Side-chain replacements in a minibinder against an HPt domain-containing protein

The target is an HPt domain-containing protein from Lachnospiraceae.

Target sequence: MSMVDELKELGANVDEAMQRFMNNAALYEKMLKKLPNMMKGKQVMEAIETGNIDGAIEIAHTLKGVLGNLSITPLYEAYTDIVALLRQNDMEKAKSILENSFPVEEKVAACIEKYQ

Starting binder sequence: PNSKFFRFILKRKLKQIEKLIDILIRMLPVSRKSSKDDSKDDDDDDEDVEDIIKELKRIRRMLRRLLRILDKEDD

In silico complex, binder last:
């Protein structure tokens, strides 16, 4: 089973990714291998809990963009909701979605790190 | 074939390429999380990436110029 096949089982939209990466699977995999260094869900939580909401939005919005570019759909959708909720000052619902995303975030990072 | 249709398809393909270049410019500088030893094949990653980023930015400027030209011809 390849890294991309495993990520597809975790919810990655590989067909969308191939359109973005012009059917260059090697390039997609190269960019995926950078993702674990960019996954900062716990730093978003820390920023929320310390009252640095602007910092939380900045980190979450960057993660949303990267996850969307790499077609990691479940995390992209979670961070989309997190950004919107933080902008509405609904910190408790944002934290709940963020906590619920941690297992998927960890599985995605662990999957990619196996193929480094 | 209809020239407006061809230009529409071309514009969409050029926009797709521009978006991919934006992705590459953003993500190529990011280091991979790796504990591998420092082989000499890996020692030049930062210098190669910097040159690639420069070329990607030049290509992006060219694509943006082409897209502006095509936008004017759609009028």
């Amino acid at each position: 089973m390849s890294m991309v096949d495993e990520l597809k089982e975790l919810g990655a939209n590989v067909d969308e990714a191939m359109q973005r990466f012009m059917n260059n699977a090697a390039l997609y995999e190269k960019m995926l291998k950078k993702l674990p260094n960019m996954m900062k869900g716990k730093q978003v939580m820390e920023a929320i809990e310390t009252g640095n909401i602007d910092g939380a939005i900045e980190i979450a919005h960057t993660l949303k963009g990267v996850l969307g570019n790499l077609s990691i759909t479940p995390l992209y959708e979670a961070y989309t909701d997190i950004v919107a909720l933080l902008r509405q000052n609904d910190m408790e619902k944002a934290k709940s979605i963020l906590e619920n995303s941690f297992p998927v975030e960890e599985k995605v990072a662990a999957c990619i790190e196996k193929y480094q | 074939p209809n020239s407006k249709f061809f230009r529409f398809i071309l514009k969409r393909k050029l926009k797709q390429i521009e978006k991919l270049i934006d992705i590459l410019i953003r993500m190529l500088p990011v280091s991979r999380k790796s504990s591998k030893d420092d082989s000499k094949d890996d020692d030049d990653d930062d210098e190669d990436v910097e040159d690639i980023i420069k070329e990607l930015k030049r290509i992006r400027r060219m694509l943006r110029r082409l897209l502006r030209i095509l936008d004017k011809e759609d009028d």

All structures and binding effects described here are computed predictions, and none has been measured.

The first trial makes Arg26Leu in the starting binder, which is the reference until a variant surpasses it. Arg26, in the binder's first helix, only grazes target Gly65, Val66 and Asn69. The variant ranks worse. It cannot be placed reliably on the target, perhaps because the short, branched leucine covers this surface poorly.

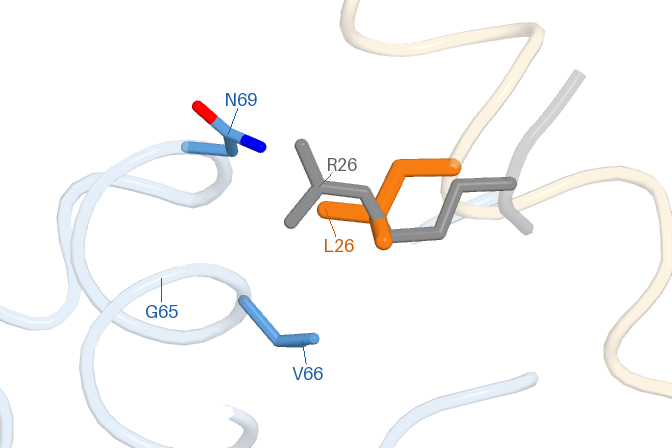
Arg26Leu beside target Gly65, Val66 and Asn69, with the old side chain gray, the new one orange and target residues blue. The close-ups each come from a single predicted structure, whose polar contacts are dashed; a bond that most other predictions lack is treated as absent in the text.

Arg32Gln alters a residue farther along the helix, which lies against the like-charged target Lys33 and hydrogen bonds through the backbone with target Asn37. The replacement is predicted to be harmless but no improvement, so the reference stays. Glutamine still touches Lys33 and hydrogen bonds to target Gln116 instead. Any relief of charge repulsion apparently counts for little.

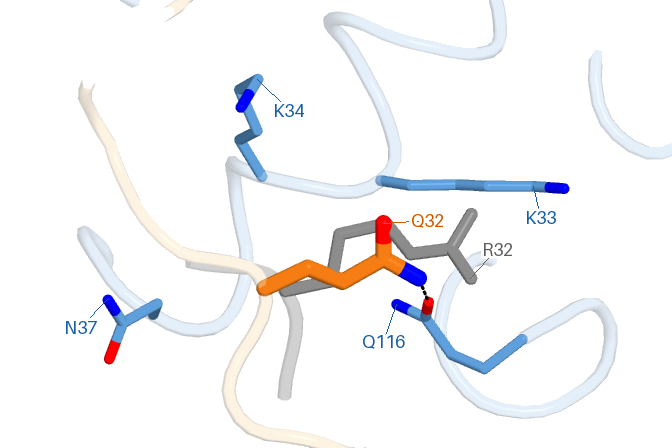
Arg32Gln near target Lys33, Asn37 and Gln116.

Arg32Tyr puts an aromatic ring at the same position, by target Lys33 and Asn37. This variant is a poorer predicted binder. No dependable arrangement emerges, and a rigid ring may suit this polar site less well than flexible arginine or glutamine.

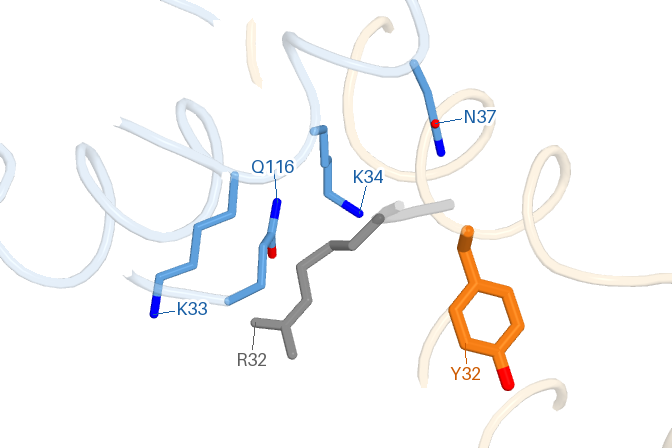
Arg32Tyr, laid onto the reference pose, near target Lys33, Asn37 and Gln116.

Ile17Ala/Ser34Ala changes both ends of the binding stretch of the first helix. Ile17 touches target Met22, in a loop, while Ser34 has no lasting partner. The pair is predicted to be helpful and becomes the reference. Ala17 still reaches Met22, and Ala34 rests against target Asn37 and Met38. The binder shifts, bringing its Val30 to target Thr62 and its Ser31 to target Lys34, while losing backbone hydrogen bonds to Lys34 and the contact of its Ile23 with target Phe21. Small, helix-favoring alanines may ease this reseating, but neither can be credited alone.

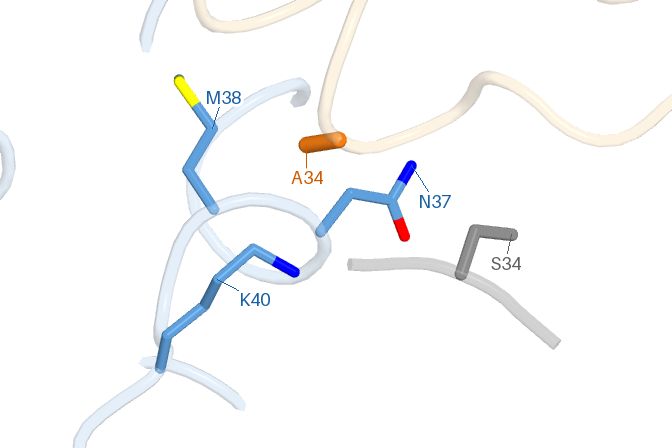
Ser34Ala near target Asn37, Met38 and Lys40, with the old binder laid onto the new pose.

Met27Leu concerns the middle of the binding face, where the methionine meets target Met31 and Leu70. The ranking is about the same, and the reference is kept. Leucine retains both partners and adds target Val66 and Asn69, while binder Ala17 loses target Met22. This largely nonpolar patch seems to accept either hydrophobic side chain.

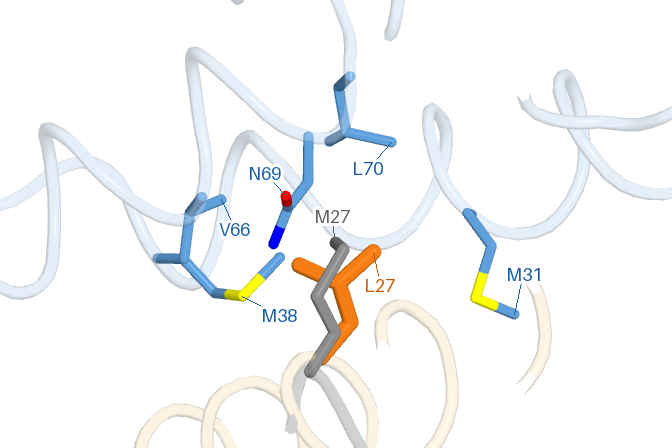
Met27Leu among target Met31, Val66, Asn69 and Leu70.

One helical turn back, Leu24Arg replaces a side chain nestled against target Leu27 and Met31. The model makes this variant far less likely to bind. It finds no reliable placement, probably because a charged group is costly to bury against nonpolar neighbors.

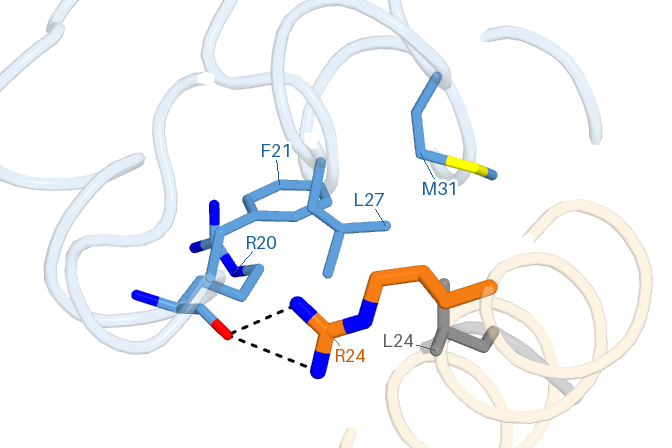
Leu24Arg beside target Leu27 and Met31.

Asp38Asn removes a negative charge late in the first helix, from a residue with no consistent target contact. The change is predicted to be advantageous and is carried forward. The new asparagine hydrogen bonds to target Asn37. An amide can donate hydrogen bonds as well as accept them, which an ionized aspartate cannot, and this may explain the gain.

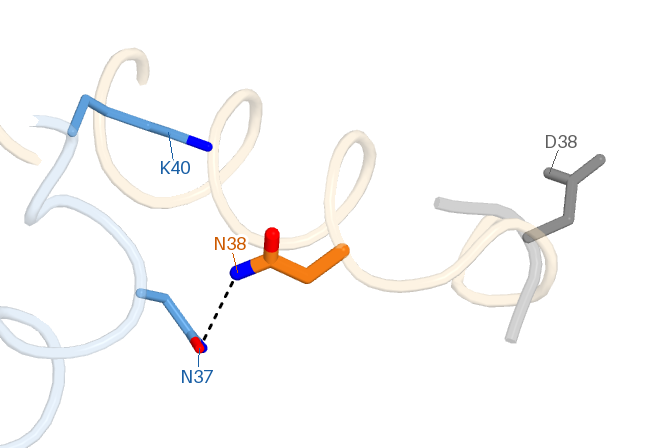
Asp38Asn near target Asn37 and Lys40, with the old binder laid onto the new pose.

Leu24Arg/Ala34Ile alters both the leucine facing target Leu27 and Met31 and the alanine facing target Asn37 and Met38. The combination ranks far worse. Its position on the target is uncertain. Since Leu24Arg was severely damaging by itself in the model, little can be learned here about isoleucine.

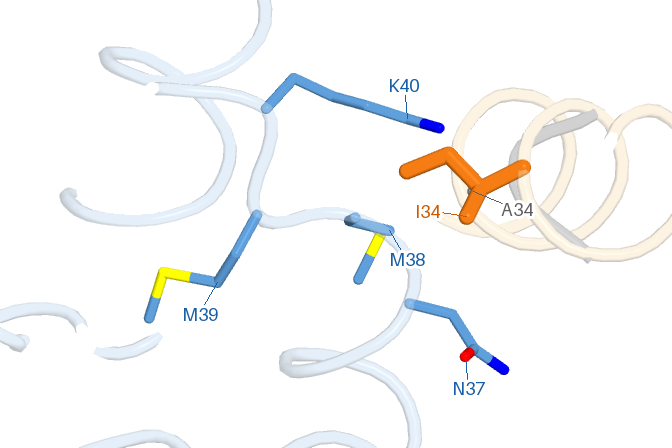
Ala34Ile, laid onto the reference pose, near target Asn37, Met38 and Lys40.

In Leu20Asn/Asp22Ser, both in the first helix, the original leucine sits among target Phe21, Met22 and Leu27, whereas the aspartate has no regular partner. The result is a much poorer predicted binder. No convincing complex forms. Putting a polar amide into a hydrophobic cluster is the likelier cause, although the two replacements are not separated.

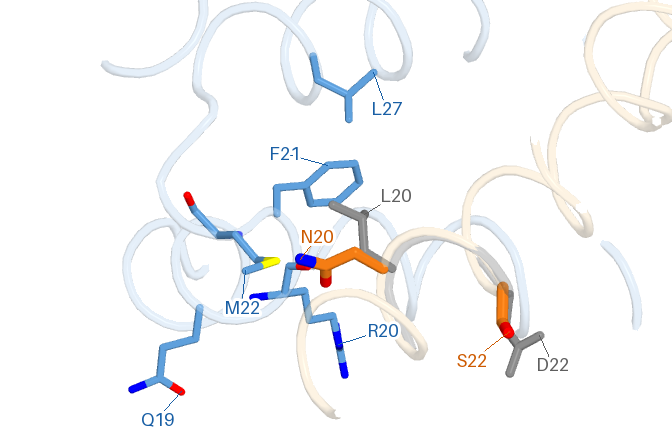
Leu20Asn/Asp22Ser, laid onto the reference pose, near target Phe21, Met22 and Leu27.

The next trial is Gln16His/Ile23Met, two turns apart on that helix. Gln16 leans on target Met22, and Ile23 on target Arg20 and Asn69. Together the replacements are predicted to be very harmful. The binder has no well-defined position. Exchanging the compact isoleucine for a flexible chain may loosen the fit, but histidine could equally be responsible.

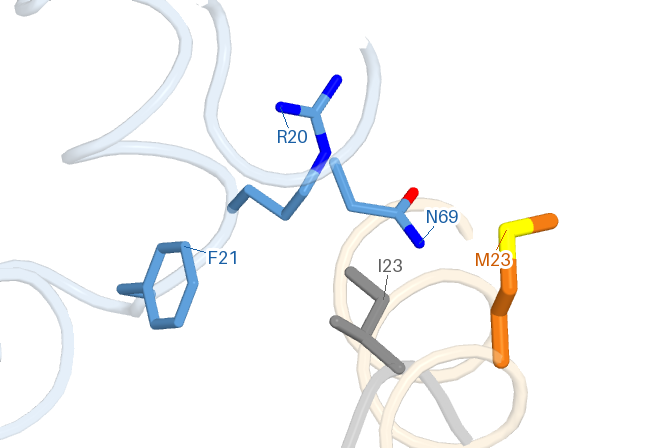
Ile23Met beside target Arg20, Phe21 and Asn69.

Lys13Ile/Ala17Tyr acts early in the helix, where Lys13 brushes target Met22 and Ala17 rests on it. By the model, binding becomes much less likely. No trustworthy arrangement is found. Tyrosine may crowd a loop that accommodated both isoleucine and alanine at position 17, though the loss of lysine may also matter.

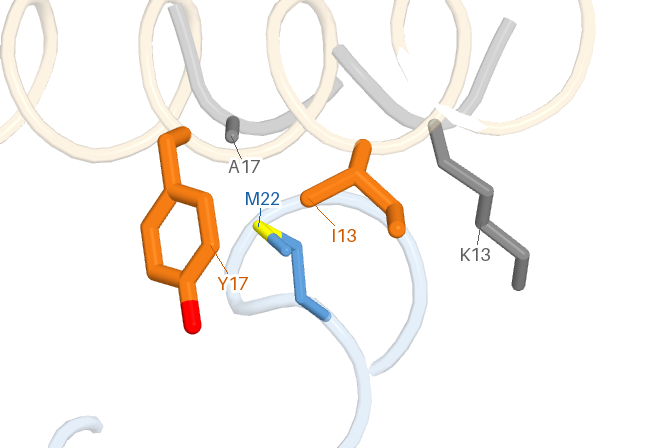
Lys13Ile/Ala17Tyr beside target Met22.

Ala34Leu/Asp37Glu lengthens two binder side chains: the alanine against target Asn37 and Met38, and an aspartate just within reach of target Lys40. This variant ranks worse. Leu34 touches target Met38, Lys40, Thr62 and Leu63, with a backbone hydrogen bond to Lys40, and Glu37 remains marginal. The contacts do not explain the decline, a reminder that a wider footprint need not be a better one.

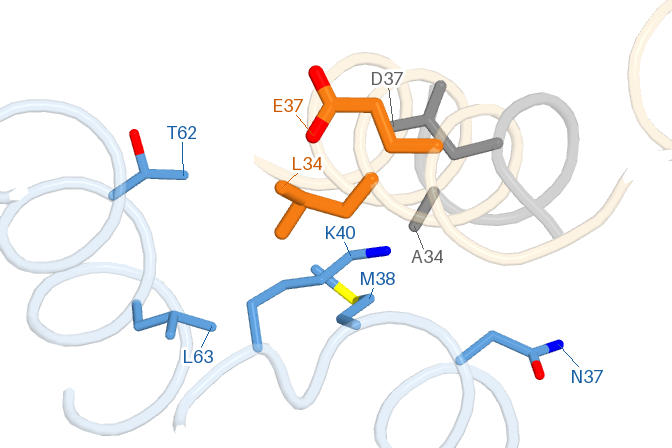
Ala34Leu/Asp37Glu near target Asn37, Met38, Lys40, Thr62 and Leu63.

Met27Leu is now tried in the reference that carries Asn38, where the methionine still meets target Met31 and Leu70. It is predicted to be tolerated, without benefit, and is not adopted. Leucine again adds target Val66 and Asn69, and binder Val30 also reaches Val66. Either residue seems to supply enough hydrophobic bulk.

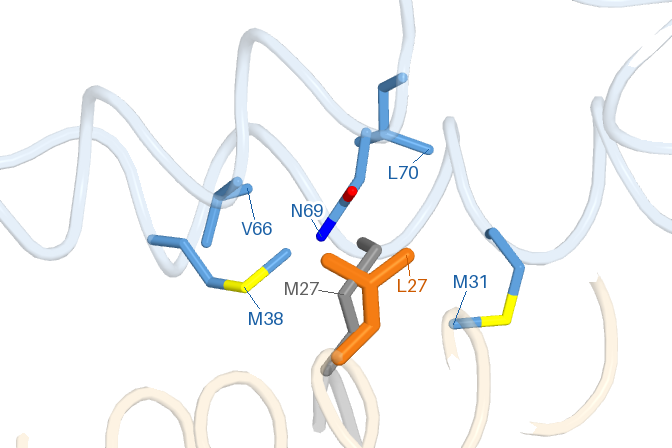
Met27Leu among target Met31, Val66, Asn69 and Leu70.

Leu20Met exchanges one nonpolar side chain for another against target Phe21, Met22 and Leu27. The replacement is predicted to be severely damaging. The model can no longer seat the binder with confidence. Hydrophobicity alone appears insufficient here, and the site may depend on leucine's branched shape.

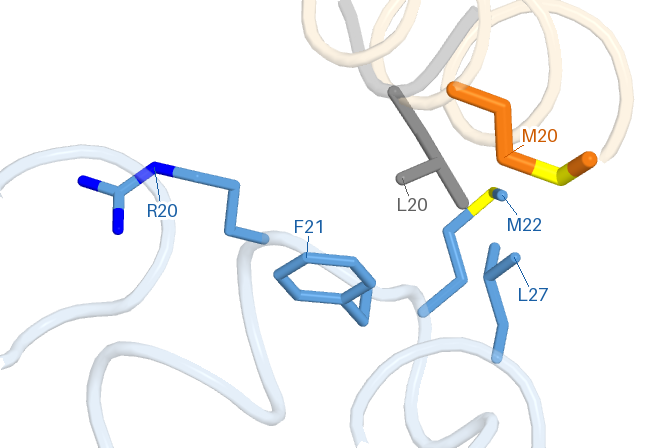
Leu20Met beside target Phe21, Met22 and Leu27.

Leu20Arg/Met27Thr changes that same leucine together with the methionine facing target Met31 and Leu70. The variant ranks far below the reference. It lacks a credible bound arrangement. Arginine brings charge to one nonpolar patch and threonine withdraws bulk from another, so either could be the cause.

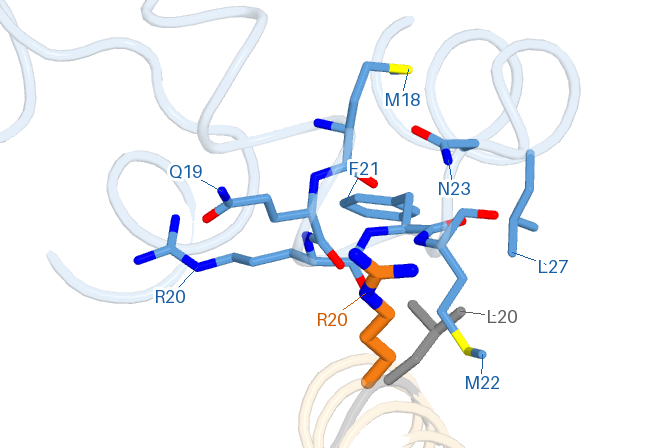
Leu20Arg, laid onto the reference pose, near target Phe21, Met22 and Leu27.

Arg26Phe revisits a binder arginine that, in the current reference, makes no sustained contact. The variant is a better predicted binder and becomes the reference. The ring lies against target Gly65 and Val66, while binder Leu24 loses touch with target Leu27. Glycine has no side chain, so it leaves a stretch of helix exposed that a broad, flat ring can plausibly cover better than leucine could in the starting design.

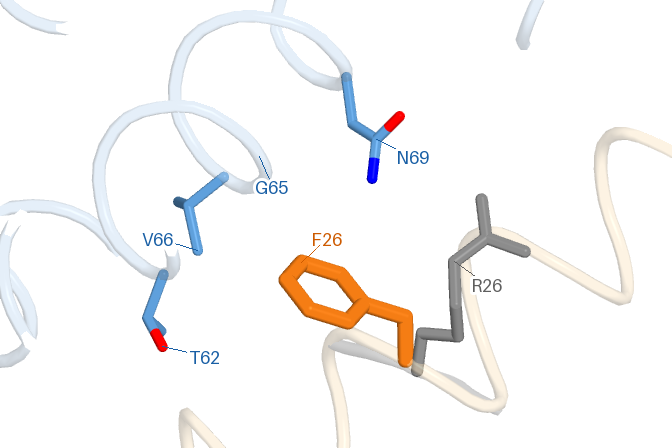
Arg26Phe near target Thr62, Gly65, Val66 and Asn69.

Ser31Ala/Ile52Glu involves both binder helices. Ser31, in the first, touches target Lys34, and Ile52, in the second, has no stable target contact. The pair is predicted to be helpful and is retained. Ala31 meets target Lys34 and Met38, and Glu52 forms a salt bridge with target Lys30. Binder Leu24 regains target Leu27, and binder Leu28 gains target Met31. Snugger nonpolar packing and the charge pairing may both contribute, but their shares are unknown.

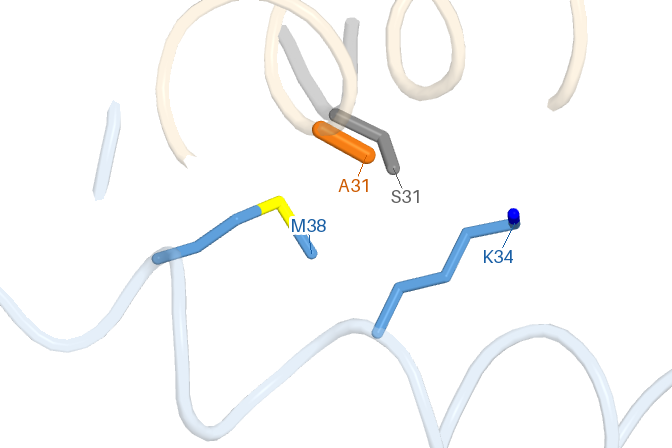
Ser31Ala beside target Lys34 and Met38.

The best design overall carries Ile17Ala/Arg26Phe/Ser31Ala/Ser34Ala/Asp38Asn/Ile52Glu. It ranks far better than the start, and its interface is predicted with confidence.

Final binder sequence: PNSKFFRFILKRKLKQAEKLIDILIFMLPVARKASKDNSKDDDDDDEDVEDEIKELKRIRRMLRRLLRILDKEDD

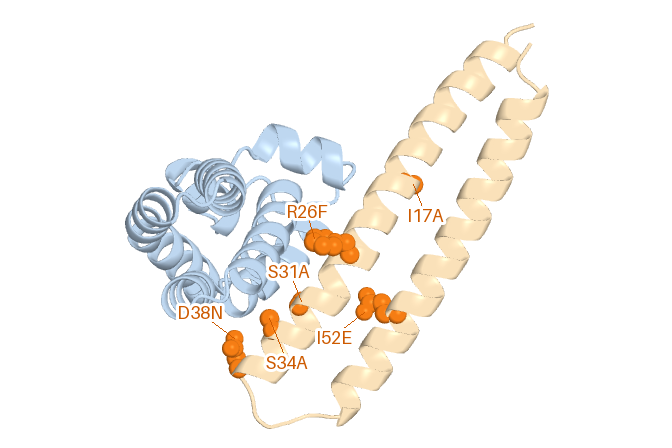
The final complex, with the target pale blue, the binder pale orange and side chains that differ from the start as orange spheres.

For this target, the predictions favor a helix with a closely fitted hydrophobic face. Its core is binder Leu20 against target Phe21, Met22 and Leu27, binder Leu24 against target Leu27 and Met31, and methionine or leucine at binder position 27 against target Met31 and Leu70. Binder Ile23, Leu28 and Val30 extend this face, and phenylalanine at position 26 suits target Gly65 and Val66. Alanines at binder positions 17, 31 and 34 fit against target Met22 and Met38, although each arrived with another replacement.

Around the edge, the predictions favor complementary polar groups: binder Asn38 for target Asn37, and binder Asp37 and Glu52 for target Lys40 and Lys30. Binder position 32 accepts arginine or glutamine. They argue against any tested substitute for binder Leu20, even methionine, and against arginine at 24, leucine at 26 and tyrosine at 32. Tyrosine at 17, larger side chains at 34 and Gln16His/Ile23Met also warrant caution, though that evidence comes only from paired replacements.